Scientist: The target is an ABM domain-containing protein from Alphaproteobacteria, and the binder is a nanobody.
Target sequence: MVVVVFEFIVNKNRDKDYFLEVEKLQNEIENAKGFISVARFVNKSTPGYYVSISSWEDEESVNRWHKNSKHIIAQNLGKKEIFSSFRIRVANVIRDYSDKKPREE
Starting nanobody sequence: QVQLQESGGGLVQPGGSLRLSCAASGSISGFQSMGWYRQAPGKQRELVAAILRDGSTYYADSVKGRFTISRDNAKNTVYLQMNSLKPEDTAVYYCTAFDFFRGRKYWGQGTQVTVSS

Co-folded model of the target and the binder:
């Protein structure tokens, strides 16, 4: 399982434009091969600072999704000016457990 | 899981009006966006109108000035008032709700709107 952490800063008064762009993209990501889930968060102390955390079956699935989404990221940063900056981390999950999914040894 | 149920579709003459309703099985105040998509025969599904949590609205260019989206949080219902209907508005209309933070999109089963003389 691979996790993608996508941090970005949304420009002042552009949150609604970003929400609509993400909603349109949601149809595509839900149908992407190897997609598991996504959750999104906003920094309470820093308006416009968002994080998405997505889970994927393998690195190949992430790479295929990134190839399909690169132009959208570039447009949001450049032409549309919806966000001013971003950072992406792609990581293998070493351990995965919860109150509903106990740690395995 | 939230269930969405559309109503108010039907057959109408060009220039006529219809009001679509979408009732949710639970509170709609937590969704960042609710709205309407439509799919005409042989076409891709398109976003028609959306209302965001802060009350701001979006409309596709093809419906601006003719359609109005609104919501009633107390009734957990979203409405689409469709005026000056044209034959090209003929489609199945789907209610949607978008939980941006949980990364989930909910769909109704659709209601048929037919604009024909």
């Amino acid at each position: 399982m691979v996790v993608v952490v996508f941090e970005f800063i949304v420009n002042k008064n552009r949150d609604k434009d970003y929400f609509l762009e993400v909603e349109k993209l949601q149809n595509e990501i839900e149908n992407a091969k190897g997609f598991i889930s996504v959750a999104r968060f906003v920094n309470k102390s820093t308006p416009g600072y968002y994080v998405s955390i997505s889970s994927w079956e393998d690195e190949e699935s992430v790479n295929r999704w990134h190839k399909n989404s690169k132009h959208i990221i570039a447009q949001n940063l450049g032409k549309k000016e919806i966000f001013s900056s971003f950072r992406i981390r792609v990581a293998n999950v070493i351990r995965d457990y919860s109150d509903k999914k106990p740690r395995e040894e | 899981q939230v269930q969405l149920q559309e109503s108010g579709g039907g057959l109408v003459q060009p220039g006529g009006s219809l009001r679509l309703s979408c009732a949710a099985s639970g509170s709609i105040s937590g969704f960042q966006s609710m709205g309407w998509y439509r799919q005409a025969p042989g076409k891709q599904r398109e976003l028609v109108a959306a209302i965001l949590r802060d009350g701001s609205t979006y409309y596709a260019d093809s419906v601006k000035g003719r359609f109005t989206i609104s919501r009633d949080n107390a009734k957990n219902t979203v409405y689409l008032q469709m005026n000056s209907l044209k034959p090209e508005d003929t489609a199945v209309y789907y209610c949607t709700a978008f939980d941006f933070f949980r990364g989930r999109k909910y769909w109704g089963q659709g209601t048929q709107v037919t604009v024909s003389s």
Where does the nanobody sit?

Colleague: Mostly on a helical stretch of the target, from Lys16 to Glu30, and on the neighboring strand residues Val38 to Val42, plus Tyr50. Numbers run straight along each chain, not by an antibody scheme. In the nanobody's CDR3, Phe100 packs among the target's Tyr18, Phe19, Val22, Arg40 and Tyr50, Phe101 pairs backbone to backbone with Arg40, and Lys105 forms a salt bridge with Glu23. Structures and outcomes alike are computed, not measured: each effect is read from a modelled complex and how favorable its interface looks. Whether any design really binds is unknown.

Scientist: The first variant carries two CDR3 mutations, F98R and F100D. How does it fare?

Colleague: It is much less likely to bind, by the model. Phe98 packs on the target's Val22, Glu23 and Gln26, and Phe100 fills the pocket just described. The variant has no reliable predicted placement, so its new contacts are unknown. Putting charge where two aromatic rings sit against largely nonpolar surface probably costs packing, though the two mutations can't be separated. The start remains the best design so far.

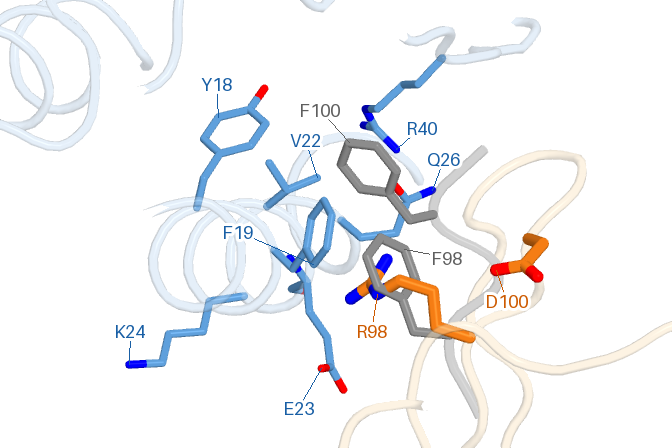
F98R and F100D laid onto the earlier design's pose, old side chains gray, new ones orange and target residues blue, including Phe19, Val22 and Arg40. Dashes in these pictures mark polar contacts in a single prediction; some don't hold up in repeat predictions, and the text doesn't count them.

Scientist: Next, from the same start, come Q32E in CDR1, L52A in CDR2 and F98L in CDR3. What does the calculation say?

Colleague: It favors this variant, which becomes the best design so far. Glu32 packs on the target's Phe19, which Gln32 only grazes. Ala52 keeps the contact with Lys16 and adds Leu20. Leu98 gives up Glu23 but stays on Val22 and Gln26. Around them, the nanobody's Tyr37 and Thr96 gain hydrogen bonds to Glu23, while Tyr58 loses Leu20. A smaller residue at 98 may let the loop settle closer, but the three mutations arrive together and none can claim the gain.

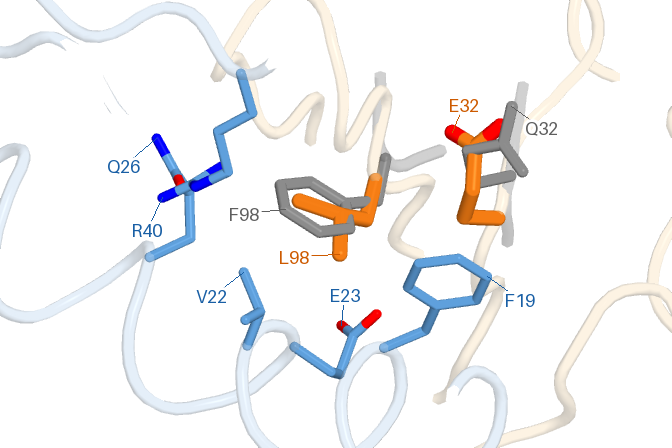
Q32E and F98L in close-up, with the target's Phe19, Val22, Glu23, Gln26 and Arg40.

Scientist: Keeping those three, what do S56Q in CDR2 with L98R and K105H in CDR3 do?

Colleague: Together they are predicted to be strongly deleterious. Ser56 touches the target's Lys16, Leu98 packs on Val22 and Gln26, and Lys105 holds Glu23 through a salt bridge besides hydrogen bonding to Asn27. None of this can be traced in the variant, whose pose is uncertain. One likely factor is that histidine, mostly uncharged at neutral pH, is a weaker partner for Glu23 than lysine. The best design so far is unchanged.

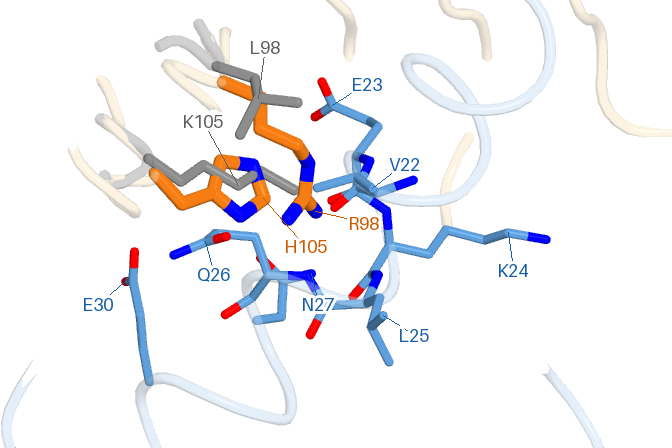
L98R and K105H laid onto the earlier design's pose, near the target's Val22, Glu23, Gln26, Asn27 and Glu30.

Scientist: And G30I in CDR1, with L98F and F101H in CDR3?

Colleague: The calculation strongly disfavors this variant, so it is set aside. Gly30 has no steady contact with the target. Leu98 covers Val22 and Gln26, and Phe101 packs on Arg40, Phe41, Val42 and Tyr50 beside its backbone pairing. The model can't place the variant dependably. Histidine is more polar than phenylalanine, which may suit that surface less, but the trio hides which mutation matters.

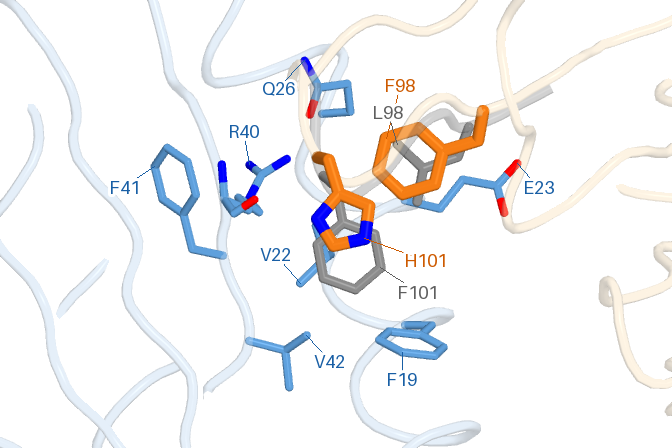
L98F and F101H in close-up, with the target's Val22, Gln26, Arg40, Phe41 and Val42.

Scientist: What if L98F is made alone, on the best design so far?

Colleague: Affinity is expected to fall sharply, and Leu98 stays. Phe98 actually touches more of the target, adding Glu23 to Val22 and Gln26. Yet Tyr37 loses its hydrogen bonds to Glu23's backbone and to Asn27, and Ala52 loses Leu20. The larger ring may push the surroundings out of register. So the starting residue no longer suits this position once its neighbors have changed, and contact at one site doesn't decide the outcome.

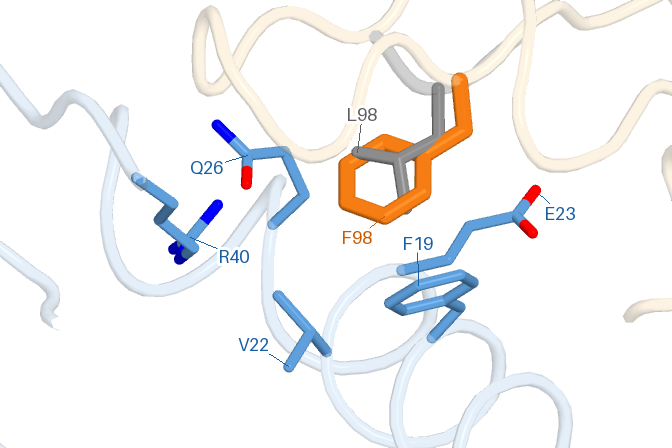
L98F in close-up, with the target's Phe19, Val22, Glu23, Gln26 and Arg40.

Scientist: Then L98M, another nonpolar side chain?

Colleague: That is also much less likely to bind, by the model. Met98 keeps the target's Gln26 but loses Val22. Elsewhere Tyr37 drops its hydrogen bond to Glu23's backbone, Ala52 leaves Leu20 and Asp54 leaves Lys16. Since methionine is nonpolar too, polarity is not the obvious problem; its longer, more flexible shape may be. The best design so far keeps leucine.

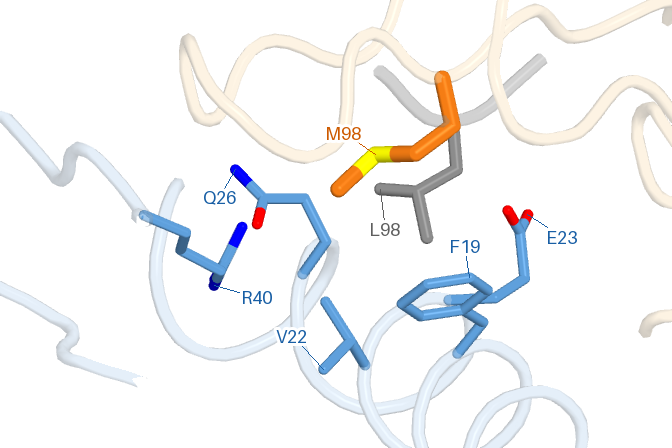
L98M in close-up, with the target's Phe19, Val22, Glu23, Gln26 and Arg40.

Scientist: How about M34N in CDR1, A50Y in CDR2 and R102E in CDR3?

Colleague: Predicted to be highly deleterious as a set, so nothing is carried forward. The old contacts are slight: Met34 brushes the target's Glu23, Ala50 brushes Leu20 and Glu23, and Arg102 brushes Val38. Without a trustworthy pose, the loss can't be traced to a contact. Swapping small Ala50 for bulky tyrosine could crowd the interface, but that is only one candidate among three.

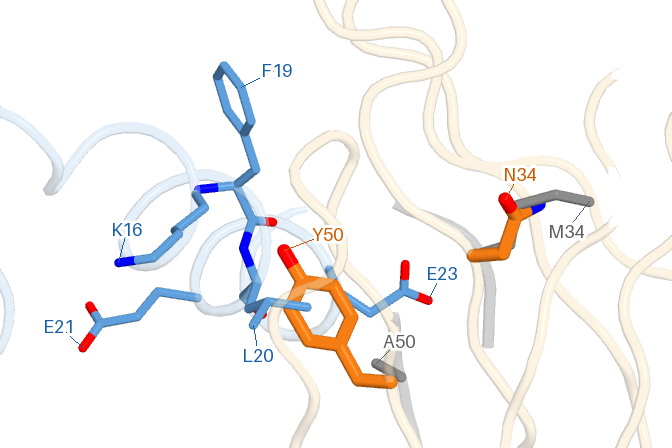
M34N and A50Y laid onto the earlier design's pose, near the target's Lys16, Phe19, Leu20 and Glu23.

Scientist: R104K in CDR3 swaps one positive residue for another. Does it register?

Colleague: Yes, it is expected to enhance affinity, and Lys104 joins the best design so far. Both arginine and lysine only skim the target's Gln26 and Glu30, and no other contact changes. Positive charge near Glu30 is retained, but that explains why little is lost, not why anything is gained. The contacts leave the improvement unexplained.

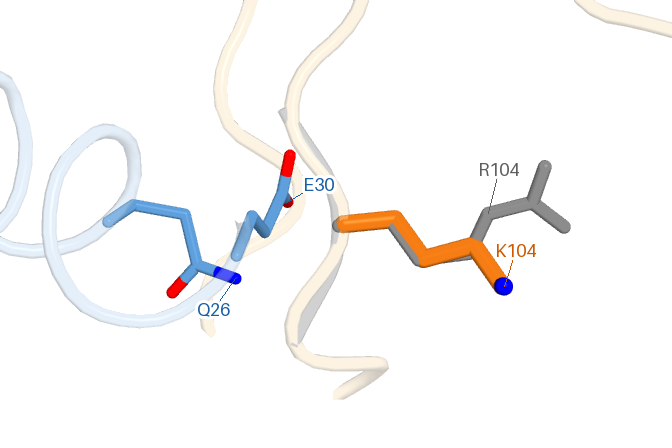
R104K in close-up, with the target's Gln26 and Glu30.

Scientist: With Lys104 in place, what about F100R alone?

Colleague: The calculation disfavors it heavily. Phe100 packs on the target's Tyr18, Phe19, Val22, Arg40 and Tyr50, with a backbone hydrogen bond to Arg40. Arginine's position isn't predicted with confidence. Its charge probably fits poorly among those nonpolar and aromatic groups, and it would add a like charge near Arg40. Phe100 stays.

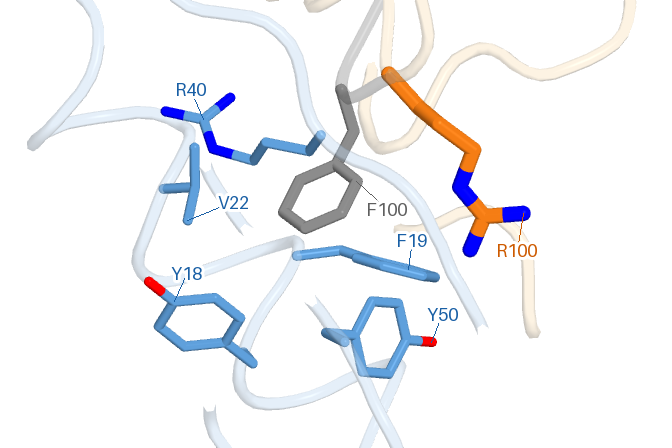
F100R laid onto the earlier design's pose, near the target's Tyr18, Phe19, Val22, Arg40 and Tyr50.

Scientist: Now D54M in CDR2 together with F101Y in CDR3?

Colleague: This pair is predicted to be beneficial, and both mutations enter the best design so far. Met54 still packs on the target's Lys16. Tyr101 keeps the backbone pairing with Arg40 and the packing on Phe41, Val42 and Tyr50, though it no longer packs on Arg40 itself. Ser56 gains a hydrogen bond to Asp17. Tyrosine stays aromatic, which plausibly preserves the strand contact, but the gain can't be divided between the two.

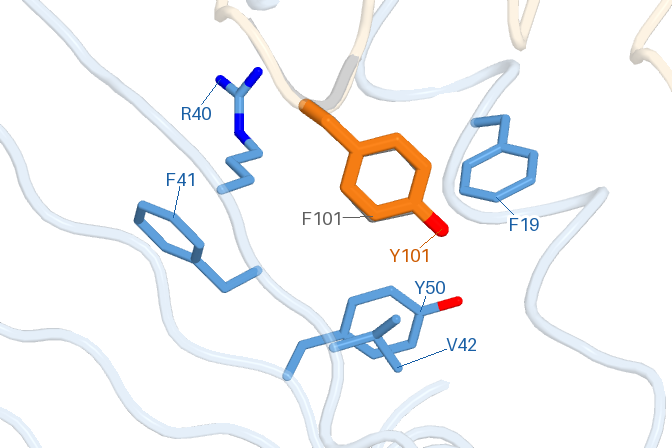
F101Y in close-up, with the target's Phe19, Arg40, Phe41, Val42 and Tyr50.

Scientist: E32V removes the acid at position 32. What follows?

Colleague: A large predicted drop in affinity; Glu32 remains. Glu32 packs on the target's Phe19, whereas Val32 makes no lasting contact, probably because it is shorter. Other losses follow: Tyr37's hydrogen bond to Asn27, Leu47's contact with Glu23 and Tyr101's with Phe41.

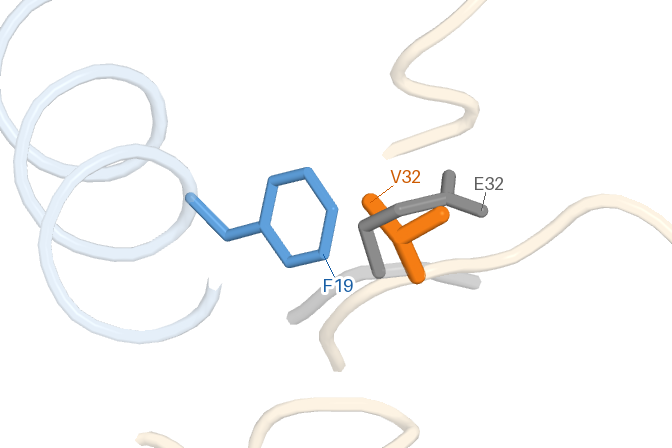
E32V in close-up, with the target's Phe19.

Scientist: And E32Q paired with Y101N?

Colleague: Much less likely to bind, by the model, so neither is kept. Gln32 merely grazes the target's Phe19. Asn101 retains the backbone pairing with Arg40 and adds a side-chain hydrogen bond to that residue's backbone, but loses Phe41, Val42 and Tyr50. A small polar side chain likely can't replace the aromatic packing. Contacts from Ser33, Leu47 and Ala52 to the helix also disappear, and the two mutations' shares stay unknown.

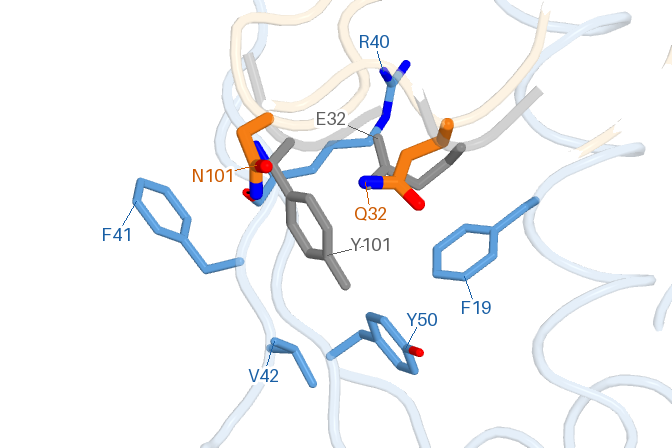
E32Q and Y101N in close-up, with the target's Phe19, Arg40, Phe41, Val42 and Tyr50.

Scientist: Could F100I work, since isoleucine is at least nonpolar?

Colleague: The calculation says no, by a wide margin, and Phe100 is retained. Ile100 holds on to the target's Tyr18, Phe19, Val22 and Arg40, including the backbone hydrogen bond, but loses Tyr50. Thr96 also loses its hydrogen bond to Glu23. Being nonpolar seems not to be enough; the aromatic ring's size and flat shape probably matter.

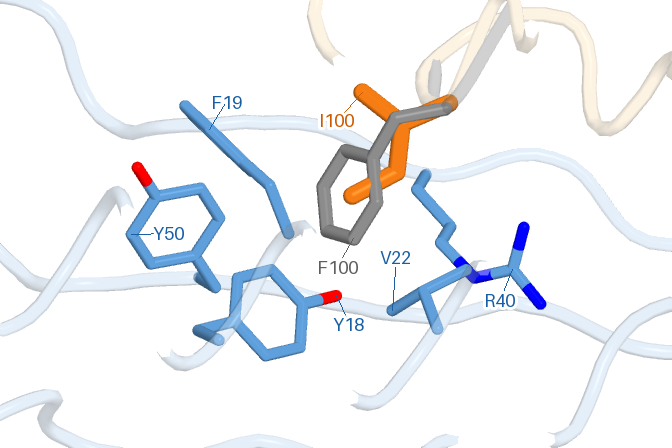
F100I in close-up, with the target's Tyr18, Phe19, Val22, Arg40 and Tyr50.

Scientist: What of S33D in CDR1 with F100P and K105I in CDR3?

Colleague: Binding is predicted to suffer badly, and the best design so far stands. Ser33 hydrogen bonds to the target's Glu23, Lys105 forms a salt bridge with it, and Phe100 fills its pocket. The new arrangement can't be modelled with confidence. Two changes plausibly work against acidic Glu23: Asp33 adds a like charge and Ile105 removes an opposite one. Still, the three are not separated.

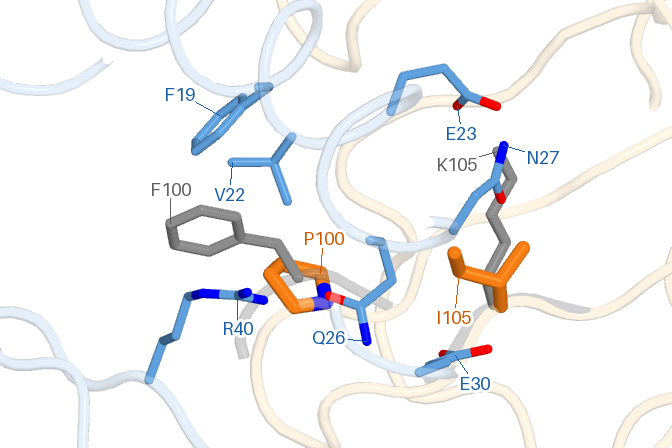
F100P and K105I laid onto the earlier design's pose, near the target's Phe19, Val22, Glu23, Asn27 and Arg40.

Scientist: I51L in CDR2, with L98D and G103K in CDR3?

Colleague: Strongly disfavored by the calculation; none is adopted. Ile51 only skims the target's Leu20, Leu98 packs on Val22 and Gln26, and Gly103 gives a backbone hydrogen bond to Gln26. The variant's own contacts can't be read. A charged aspartate is probably a poor match for Val22, though its share of the loss is unknown.

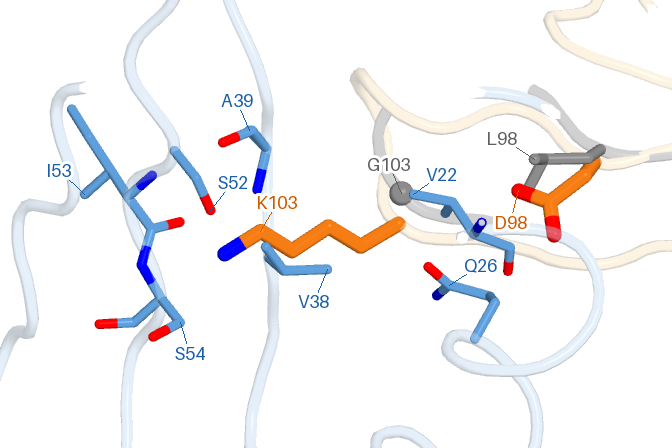
L98D and G103K laid onto the earlier design's pose, near the target's Val22, Gln26, Val38 and Ala39.

Scientist: And G103R by itself?

Colleague: Affinity is expected to drop steeply, so Gly103 stays. Its backbone hydrogen bond to the target's Gln26 can't be confirmed in the variant, which lacks a dependable pose. Glycine has no side chain, so a long, charged one may simply not fit here.

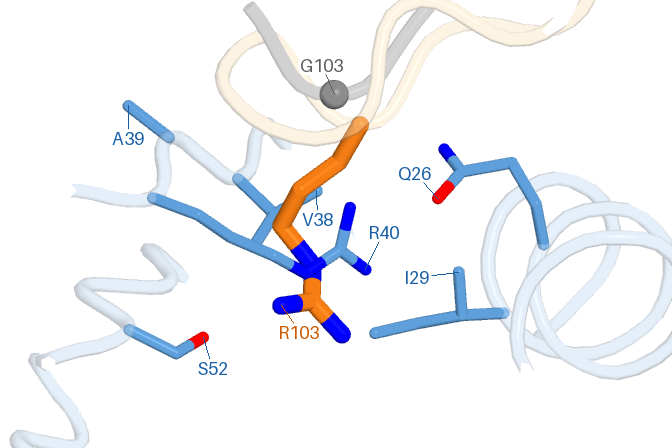
G103R laid onto the earlier design's pose, near the target's Gln26, Ile29, Val38, Ala39 and Arg40.

Scientist: Which design comes out on top?

Colleague: The one carrying Q32E, L52A, D54M, F98L, F101Y and R104K. By the model it is far more likely to bind than the start.
Final nanobody sequence: QVQLQESGGGLVQPGGSLRLSCAASGSISGFESMGWYRQAPGKQRELVAAIARMGSTYYADSVKGRFTISRDNAKNTVYLQMNSLKPEDTAVYYCTALDFYRGKKYWGQGTQVTVSS

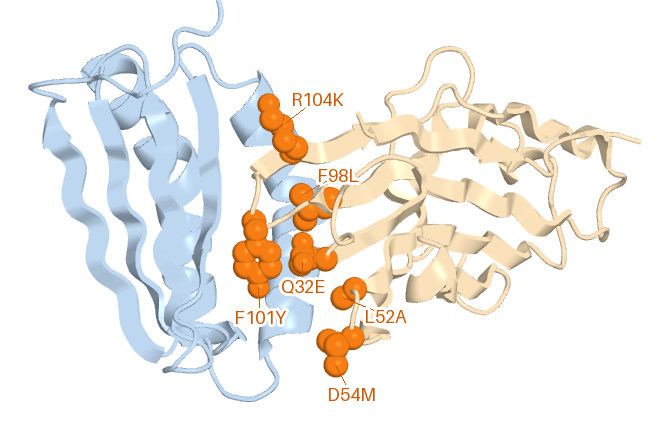
The whole final complex, with the target pale blue, the nanobody pale orange and the side chains that differ from the start as orange spheres.

Scientist: So what does this target want from a binder?

Colleague: The predictions favor an aromatic anchor at 100: phenylalanine outdoes arginine and isoleucine in single swaps, and variants with aspartate or proline there also fail. At 98 they favor leucine over phenylalanine or methionine in the improved background, and charged residues appear only in losing combinations. Position 103 favors glycine; arginine alone is costly.

Glutamate at 32 reaches the target's Phe19 better than valine. An aromatic residue at 101 seems to suit the strand, though histidine and asparagine were never tested there alone. Lysine at 105 matches Glu23's charge, but its replacements also came only in combinations. Lysine at 104 is favored over arginine for no visible reason. On the CDR2 side, Ala52 and Met54 sit well against Lys16, with their individual value unproven.

What to avoid, on these predictions, is charge in the pocket around Phe100, bulk at Gly103, and judging a mutation by its own contacts alone: L98F gains one and still loses.